The target is fumarylpyruvate hydrolase.

Target sequence: MTAYVLPPPAPASVPVEGETAVFPVRRILCVGRNYAAHRREMGGDDRDPPFFFAKPADAIVPPGGAVRYPPRTADLHHEIELVVALKGGGADVPVEQALDLVFGYAVGVDLTRRDLQNAAKEKGHPWDAAKGFDASAPISAISKRDGAPPQGRIALSVNGQLRQEGQVADMIWSVAEVIAEASKLWTLAPGDLIFTGTPEGVGPIVPGDLVEGEVEGVGQLHFTVSA

Starting nanobody, numbered sequentially along the chain: QLQLVESGGGLVQAGGSLRLSCTASGRTYYMGWFRQGPGKEREFVASINVNQGITYYADSVKGRFTISRDNAKNTLYLQMNSLKSEDTAVYYCAKAGGLHGLTDVLDPDGYVVWGKGTRVTVSS

Here is the predicted structure of the unmutated complex.
């Protein structure tokens, strides 16, 4: 048995619907600009392809976990996303084989410190502070499902008022394409989560706000932003 | 065909209490109570996510009204305490659209199945 000089941290984990065993989170990859209307909302050109960034695995907030308003921002934004959870992996995975790696799907929110992101964009700096902060990845329980996701509605409300609404079918890269493209840049493995992008309507949340999210056929999540 | 049946309305003195109930058939995600006073548009009172228990209240009723659901009886309740004359209205039970519930749950336009209403009159 390997001896550690510090106690090893507990692995991040996500509940699985209908199971007592949990999904171990190895790595979180995220897709930017995977919905055309959101790309235009953020000022992008329709010809710019989607791209990747990452969050640390310990940024996950499973159901019932706390989402505290993070420090050093005045502009925390919600981003509702379909999340794919992987049971397999590989490098350079052909798109025709990509869905074989799927364990299931969840609903997630890609919390973003938008002011920090804009500052980083302006200076050509990485987005780690804007995207990869503590509690920046609230997530639902995982719904097990082989293959492609349900293709229906994805939505988010704040304090009972609808803020984001879109269709999973409108993603620029499908889930299969997302997996295939990610595998060109990283060797994927079981326990990987991929946040697949957000539709239009991103915007601010503040302490006291109640956030609800839903992906049709997948699940729903909620959290309150605490001070 | 889904049906909503309200009951519990009546005449009550200011400061008093009433409990409205609404029997709903079929599967639901969000339910709410709305009211319409004389010469006014229908306004939001309270709503509940029946799966997760999340509730919302209009500012005018917060702290005085409580929405709840008995899932075993498929019954939605509105407990109204400390009633005021401005609470006089016809109260409607409503269900949000479809089997997918997330919508503008504070807006009547977010609801697609409505009851016939029960009248509440609060005397001074």
């Amino acid at each position: 048995m390997t001896a550690y000089v510090l106690p090893p941290p507990a692995p991040a984990s996500v509940p699985v619907e209908g199971e007592t065993a949990v999904f171990p989170v190895r790595r979180i990859l995220c897709v930017g600009r995977n919905y055309a209307a959101h790309r235009r909302e953020m000022g992008g050109d329709d010809r710019d392809p989607p791209f990747f960034f990452a969050k640390p695995a310990d940024a996950i907030v499973p159901p019932g976990g706390a989402v505290r308003y993070p420090p050093r921002t005045a502009d925390l934004h919600h981003e509702i996303e379909l999340v794919v959870a992987l049971k397999g992996g590989g490098a350079d995975v052909p798109v025709e084989q990509a869905l074989d790696l799927v364990f299931g799907y969840a609903v997630g929110v890609d919390l973003t410190r938008r002011d920090l992101q804009n500052a980083a964009k302006e200076k050509g700096h990485p987005w780690d502070a804007a995207k990869g902060f503590d509690a920046s990845a609230p997530i639902s329980a995982i719904s097990k499902r082989d293959g492609a996701p349900p293709q229906g509605r994805i939505a988010l409300s704040v304090n009972g008022q609808l803020r984001q609404e879109g269709q999973v079918a409108d993603m620029i890269w499908s889930v299969a394409e997302v997996i295939a493209e990610a595998s060109k840049l990283w060797t994927l493995a079981p326990g990987d989560l991929i946040f697949t992008g957000t539709p239009e309507g991103v915007g601010p949340i503040v302490p006291g706000d109640l956030v609800e999210g839903e992906v049709e056929g997948v699940g729903q999540l909620h959290f309150t932003v605490s001070a | 065909q889904l049906q909503l049946v309200e009951s519990g309305g009546g005449l009550v003195q200011a400061g008093g209490s009433l409990r409205l109930s609404c029997t709903a058939s079929g599967r639901t995600y969000y339910m709410g109570w709305f009211r319409q006073g004389p010469g006014k548009e229908r306004e939001f009172v309270a709503s509940i996510n029946v799966n997760q228990g999340i509730t919302y209240y209009a500012d005018s009723v917060k702290g005085r009204f409580t929405i709840s659901r008995d899932n075993a009886k498929n019954t939605l309740y509105l407990q109204m305490n400390s009633l005021k004359s401005e609470d006089t209205a016809v109260y409607y039970c409503a269900k949000a659209g479809g089997l997918h519930g997330l919508t503008d749950v504070l807006d009547p336009d977010g609801y697609v199945v409505w009851g016939k209403g029960t009248r509440v009159t609060v005397s001074s």

All the structures and binding effects described here are computed predictions, and none has been measured.

The first round makes the replacement D104N in the binder's CDR3, where the aspartate rests against target L162 and hydrogen-bonds to its backbone. Were the binder to take on D104N, the predicted result would be improved binding. The asparagine keeps the hydrogen bond but gives up the packing. A backbone partner needs no charge, so a neutral amide may do the same job while shedding its water more cheaply. N104 is carried forward.

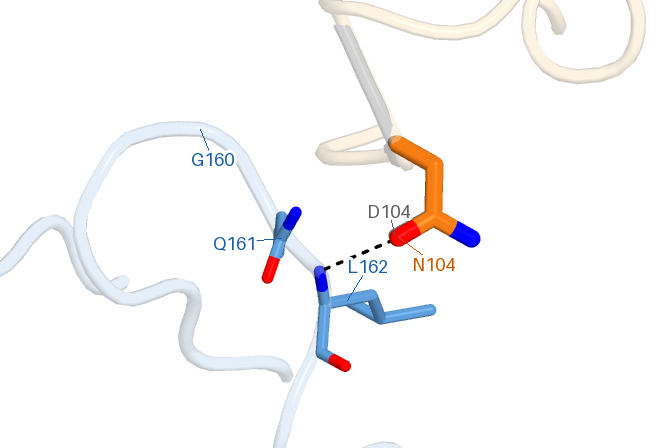
Binder D104N beside target G160, Q161 and L162, with the old side chain in gray, the new one in orange and the target's residues in blue. Throughout, dashed lines are the polar contacts of just the one model drawn; the text follows the consensus of the predictions, so the two can differ.

The second round pairs Y29S in CDR1 with Y56D at the end of CDR2. Y29 leans on target Q220, while Y56 lies across target N159, G160 and L210 and hydrogen-bonds to E212 and the G160 backbone. The computed consequence is greatly weakened binding. The variant cannot be placed reliably on the target, so its contacts are unknown. Removing two aromatic rings and bringing a carboxylate toward E212 could each be costly, but the two replacements cannot be separated here. Both tyrosines stay.

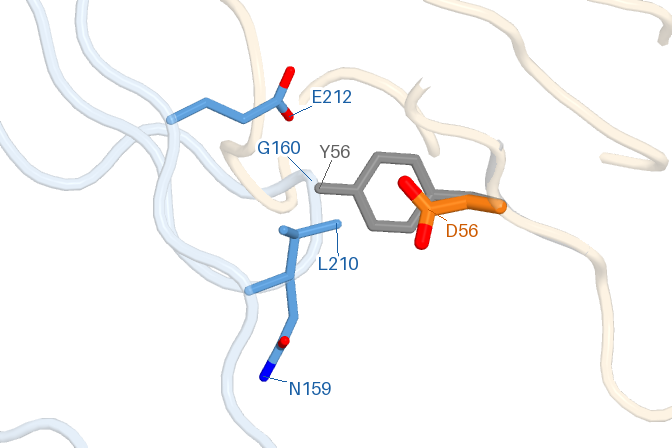
Binder Y56D, laid onto the earlier design's pose, with target N159, G160, L210 and E212.

Next comes T103M in CDR3, where the threonine only grazes target G160 and L162. The prediction flags this as likely to leave affinity about the same. Methionine merely brushes G160, so its extra length apparently finds nothing to settle against. The running best keeps T103.

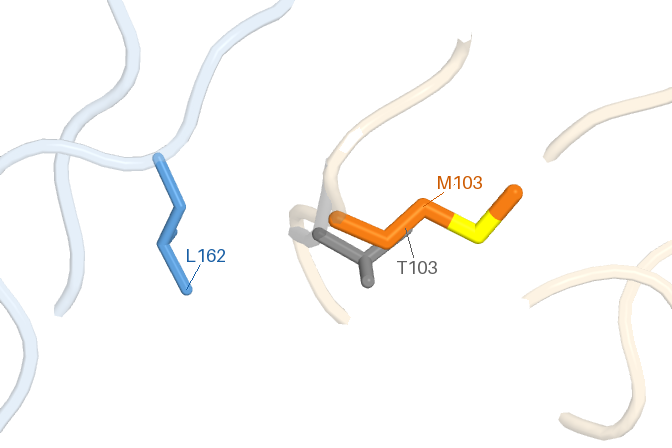
Binder T103M beside target L162.

The fourth round tries N49T in CDR2, at an asparagine that hydrogen-bonds to target E212. When N49T is modeled, the complex is strongly destabilized. No trustworthy pose emerges, but one plausible reading is that the branched threonine cannot put a donor where the amide does. N49 is retained.

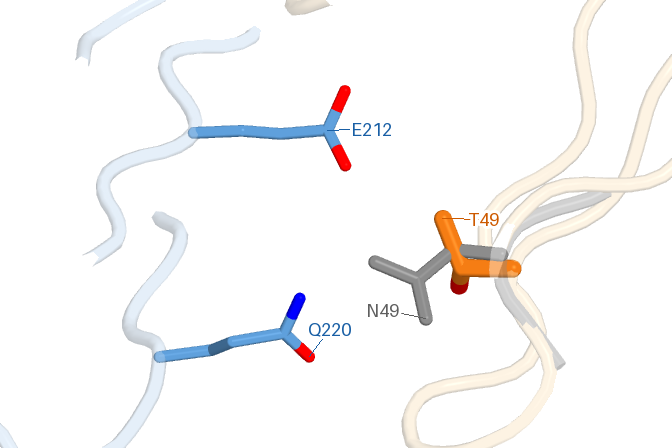
Binder N49T, superimposed on the earlier design's pose, with target E212 and Q220.

Also in CDR2, the fifth round makes I54V. The isoleucine sits on a patch of target strands formed by L210, E212 and H222. Against the running best, I54V is predicted to make the nanobody a better binder. Valine touches the same residues, so the contacts alone do not explain the gain; perhaps the smaller side chain fits with less crowding. V54 joins N104.

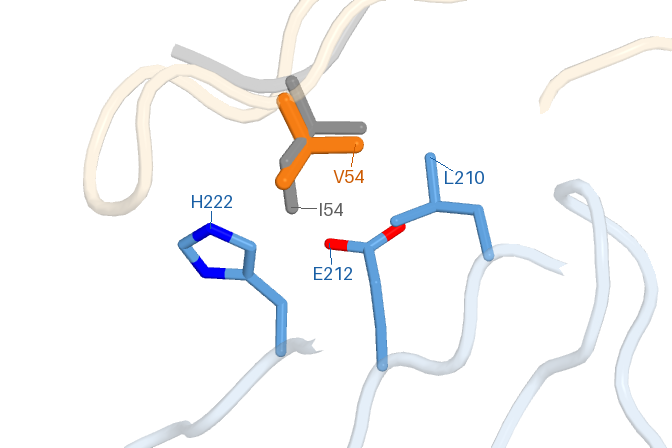
Binder I54V against target L210, E212 and H222.

The sixth round makes T103V, with the threonine still at the fringe of target G160 and L162. Were the binder to adopt it, the expected result would be an improvement in binding. Valine makes the same glancing approach, and no new contact accounts for the change. It keeps threonine's branched shape while swapping a hydroxyl for a methyl. Since methionine makes little difference, compact shape may matter along with hydrophobicity. V103 is kept.

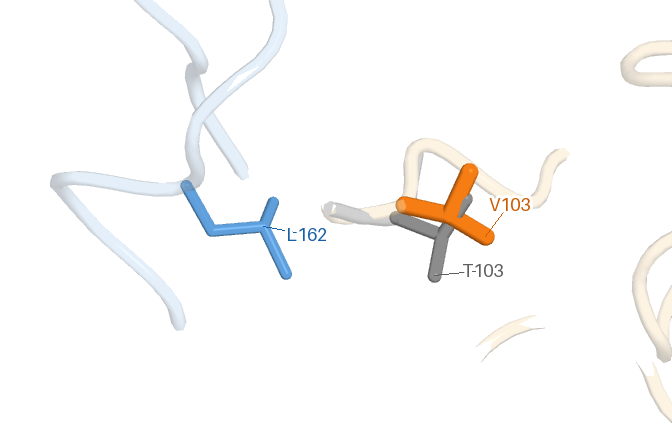
Binder T103V beside target L162.

The seventh round combines N49Q and V103D. At this stage N49 hydrogen-bonds to both E212 and Q220 of the target, and V103 skims G160 and L162. The predicted consequence is much weaker binding, with no dependable pose to inspect. The longer glutamine may overshoot its partners, which would agree with N49T in suggesting a need for exact geometry, but the new charge at 103 could also be responsible. Neither replacement is taken up.

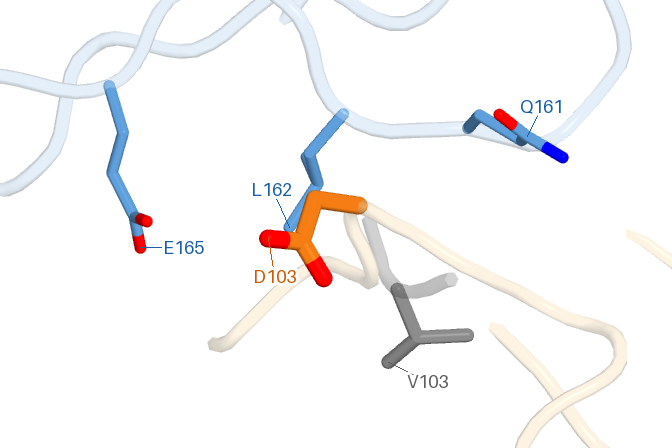
Binder V103D, laid onto the earlier design's pose, with target Q161, L162 and E165.

The eighth round brings Y30R in CDR1 together with L106N in CDR3. Y30 lies against target E212 and hydrogen-bonds to it, while L106, which touches target G160 in the starting design, now has no consistent partner. The prediction flags the pair as an affinity gain. R30 forms a salt bridge with E212, and N106 hydrogen-bonds to target Q161. Elsewhere, binder Y56, L102 and N104 gain packing against target E212, S157 and Q161 respectively, although the L102 backbone loses its hydrogen bond to target E214. Both new side chains seem well matched to their polar neighbors, and neither can be credited alone. Both enter the running best.

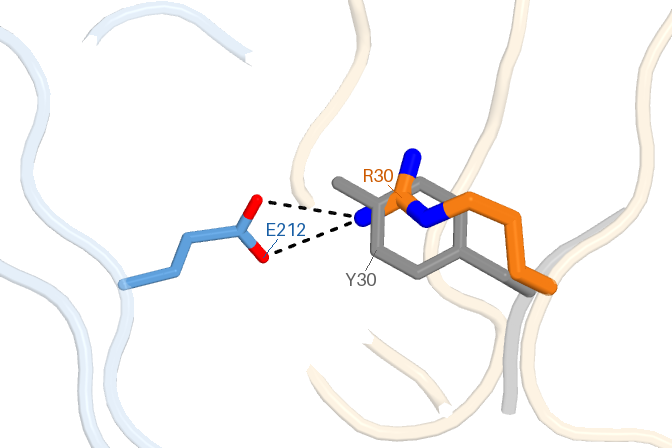
Binder Y30R beside target E212.

The ninth round tests V54L, at the valine seated on target L210, E212 and H222. When V54L is modeled, the complex is destabilized. Leucine reaches the same patch, but binder N49 loses its hydrogen bond to target Q220, and binder Q52 and Y56 lose their packing against Q220 and E212 respectively. With valine favored over both isoleucine and leucine, extra bulk here probably nudges the rest of CDR2 out of place. V54 stays.

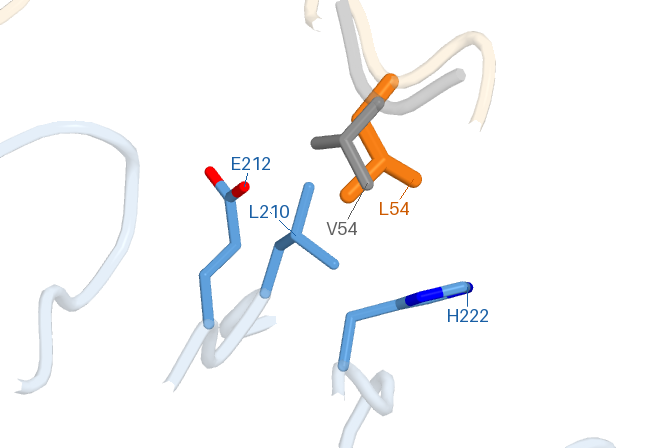
Binder V54L against target L210, E212 and H222.

The tenth round makes Y56A. The tyrosine now covers target N159, G160, L210 and E212, with hydrogen bonds to E212 and the G160 backbone. Compared with the running best, the variant is predicted to be a far poorer binder. Alanine holds no lasting contact, and the losses spread: binder N49 gives up its hydrogen bond to E212, and binder Q52 and L102 no longer nestle against target H222 and S157 respectively. The tyrosine bridges a target loop and a strand, and it seems to brace its neighbors too. It is retained.

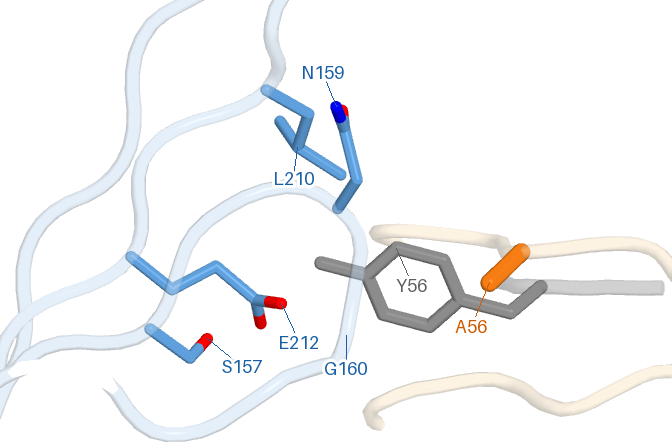
Binder Y56A with target S157, N159, G160, L210 and E212.

The eleventh round couples V54I with V103E, changing the valine on target L210, E212 and H222 and the one at the edge of G160 and L162. Were the binder to take on both, the predicted result would be a large loss of binding. I54 keeps the same partners, and E103 only brushes target R153 and G160. Binder N49 loses its hydrogen bond to target Q220, Q52 its packing there, and binder H100 its packing against R153. Restoring isoleucine undoes an earlier gain, and an unpaired carboxylate may add to the cost, though its share is not isolated. Both valines remain.

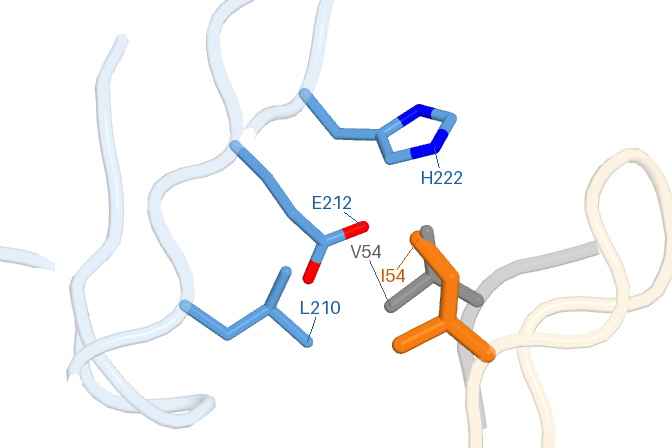
Binder V54I against target L210, E212 and H222.

The twelfth round tries Y56L, again at the tyrosine spanning target N159, G160, L210 and E212. The computed consequence is weakened binding. Leucine still meets N159 and L210, but it loses the packing and hydrogen bonds with G160 and E212. Its penalty is milder than alanine's, suggesting that hydrophobic bulk does part of the job and the ring and hydroxyl do the rest. Y56 stays.

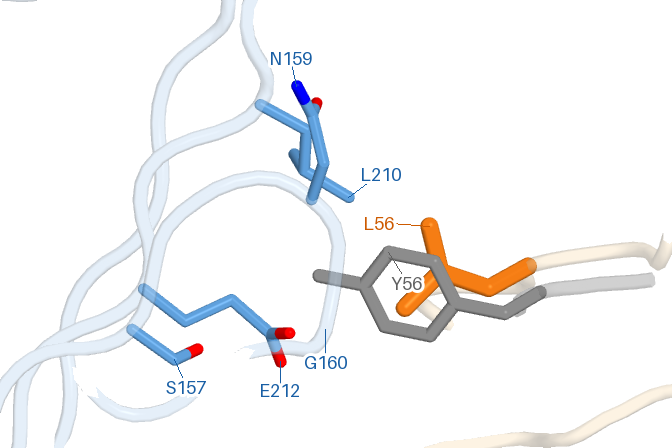
Binder Y56L with target S157, N159, G160, L210 and E212.

The thirteenth round joins Q52K in CDR2 with V103F. Q52 lies along target Q220, L221 and H222 and hydrogen-bonds to the histidine, while V103 lightly touches G160 and L162. The prediction flags this pair as a large affinity loss. Lysine keeps only the packing against H222, phenylalanine just grazes G160, and binder L102 slips off target S157. Lysine may be a poor substitute for the amide, or the bulky ring may disturb CDR3, or both. The running best is unchanged.

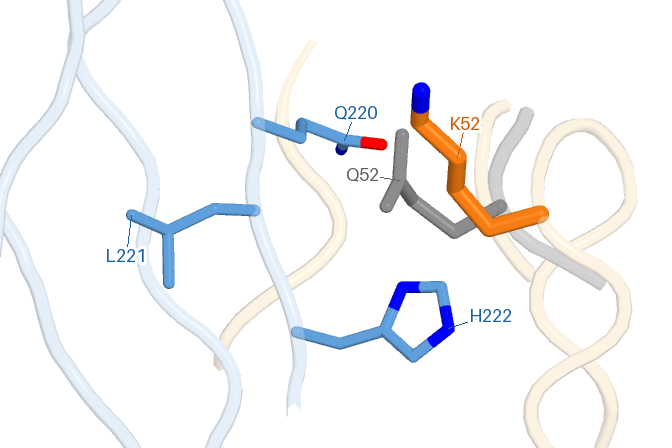
Binder Q52K along target Q220, L221 and H222.

The fourteenth round combines V54I with H100G in CDR3. V54 rests on target L210, E212 and H222, and H100 leans against target R153. When the pair is modeled, the complex is destabilized. Isoleucine covers the usual patch, while glycine leaves R153 and scarcely reaches target E214. Binder N49 loses its hydrogen bonds to E212 and Q220, and binder L102 its packing against S157. Glycine may loosen the loop, but isoleucine is already disfavored at 54, so the effect of H100G itself is uncertain. Neither is kept.

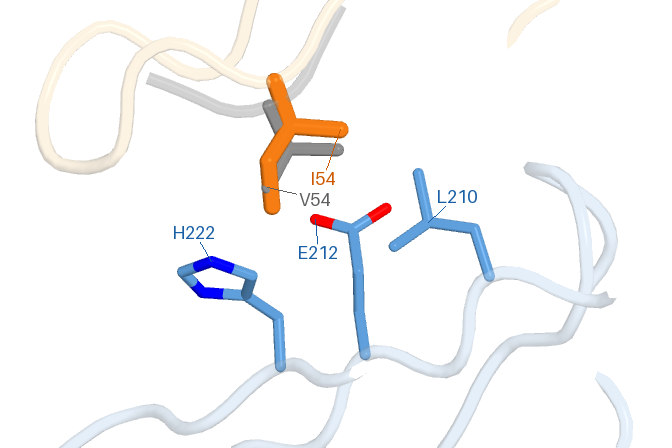
Binder V54I beside target L210, E212 and H222.

The best design overall is the one from the eighth round. It carries Y30R, I54V, T103V, D104N and L106N, has a confidently modeled interface, and is predicted to bind far better than the start.

Final sequence: QLQLVESGGGLVQAGGSLRLSCTASGRTYRMGWFRQGPGKEREFVASINVNQGVTYYADSVKGRFTISRDNAKNTLYLQMNSLKSEDTAVYYCAKAGGLHGLVNVNDPDGYVVWGKGTRVTVSS

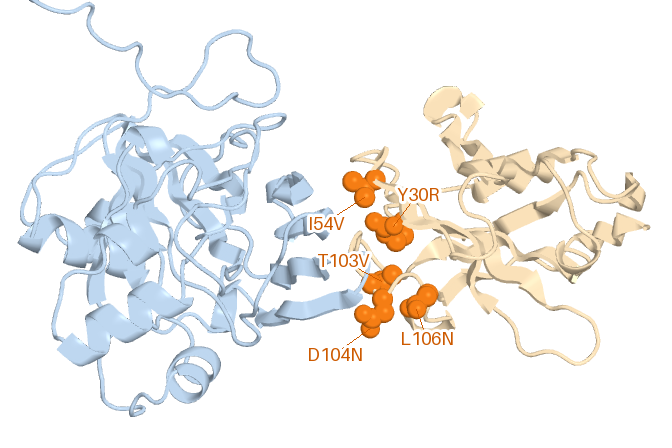
The whole final complex, with the target in pale blue, the binder in pale orange and the side chains that differ from the start as orange spheres.

The predictions favor a binder that surrounds target E212 with complementary side chains: arginine at 30 for a salt bridge, asparagine at 49 to link E212 with Q220, and tyrosine at 56 to tie it to the G160 loop. Beside these, they favor a small valine at 54 on target L210 and H222, and the best design keeps glutamine at 52 along the strand from Q220 to H222.

In the binder's CDR3, the predictions favor a compact, nonpolar valine at 103 and neutral amides at 104 and 106, facing the target's L162 backbone and Q161. The support for N106 and R30 comes only as a pair. Binder L102 spreads over the target strands at A155 to S157 and E212 to E214, and the backbones of binder G101, L102 and V105 hydrogen-bond to target E214, R153 and G160 respectively, though these binder positions are never varied.

The predictions disfavor replacing Y56 or N49 and enlarging V54. Acidic or aromatic residues at 103, lysine at 52, serine at 29 and glycine at 100 also deserve caution, though each appears only alongside another replacement in a variant predicted to bind less well.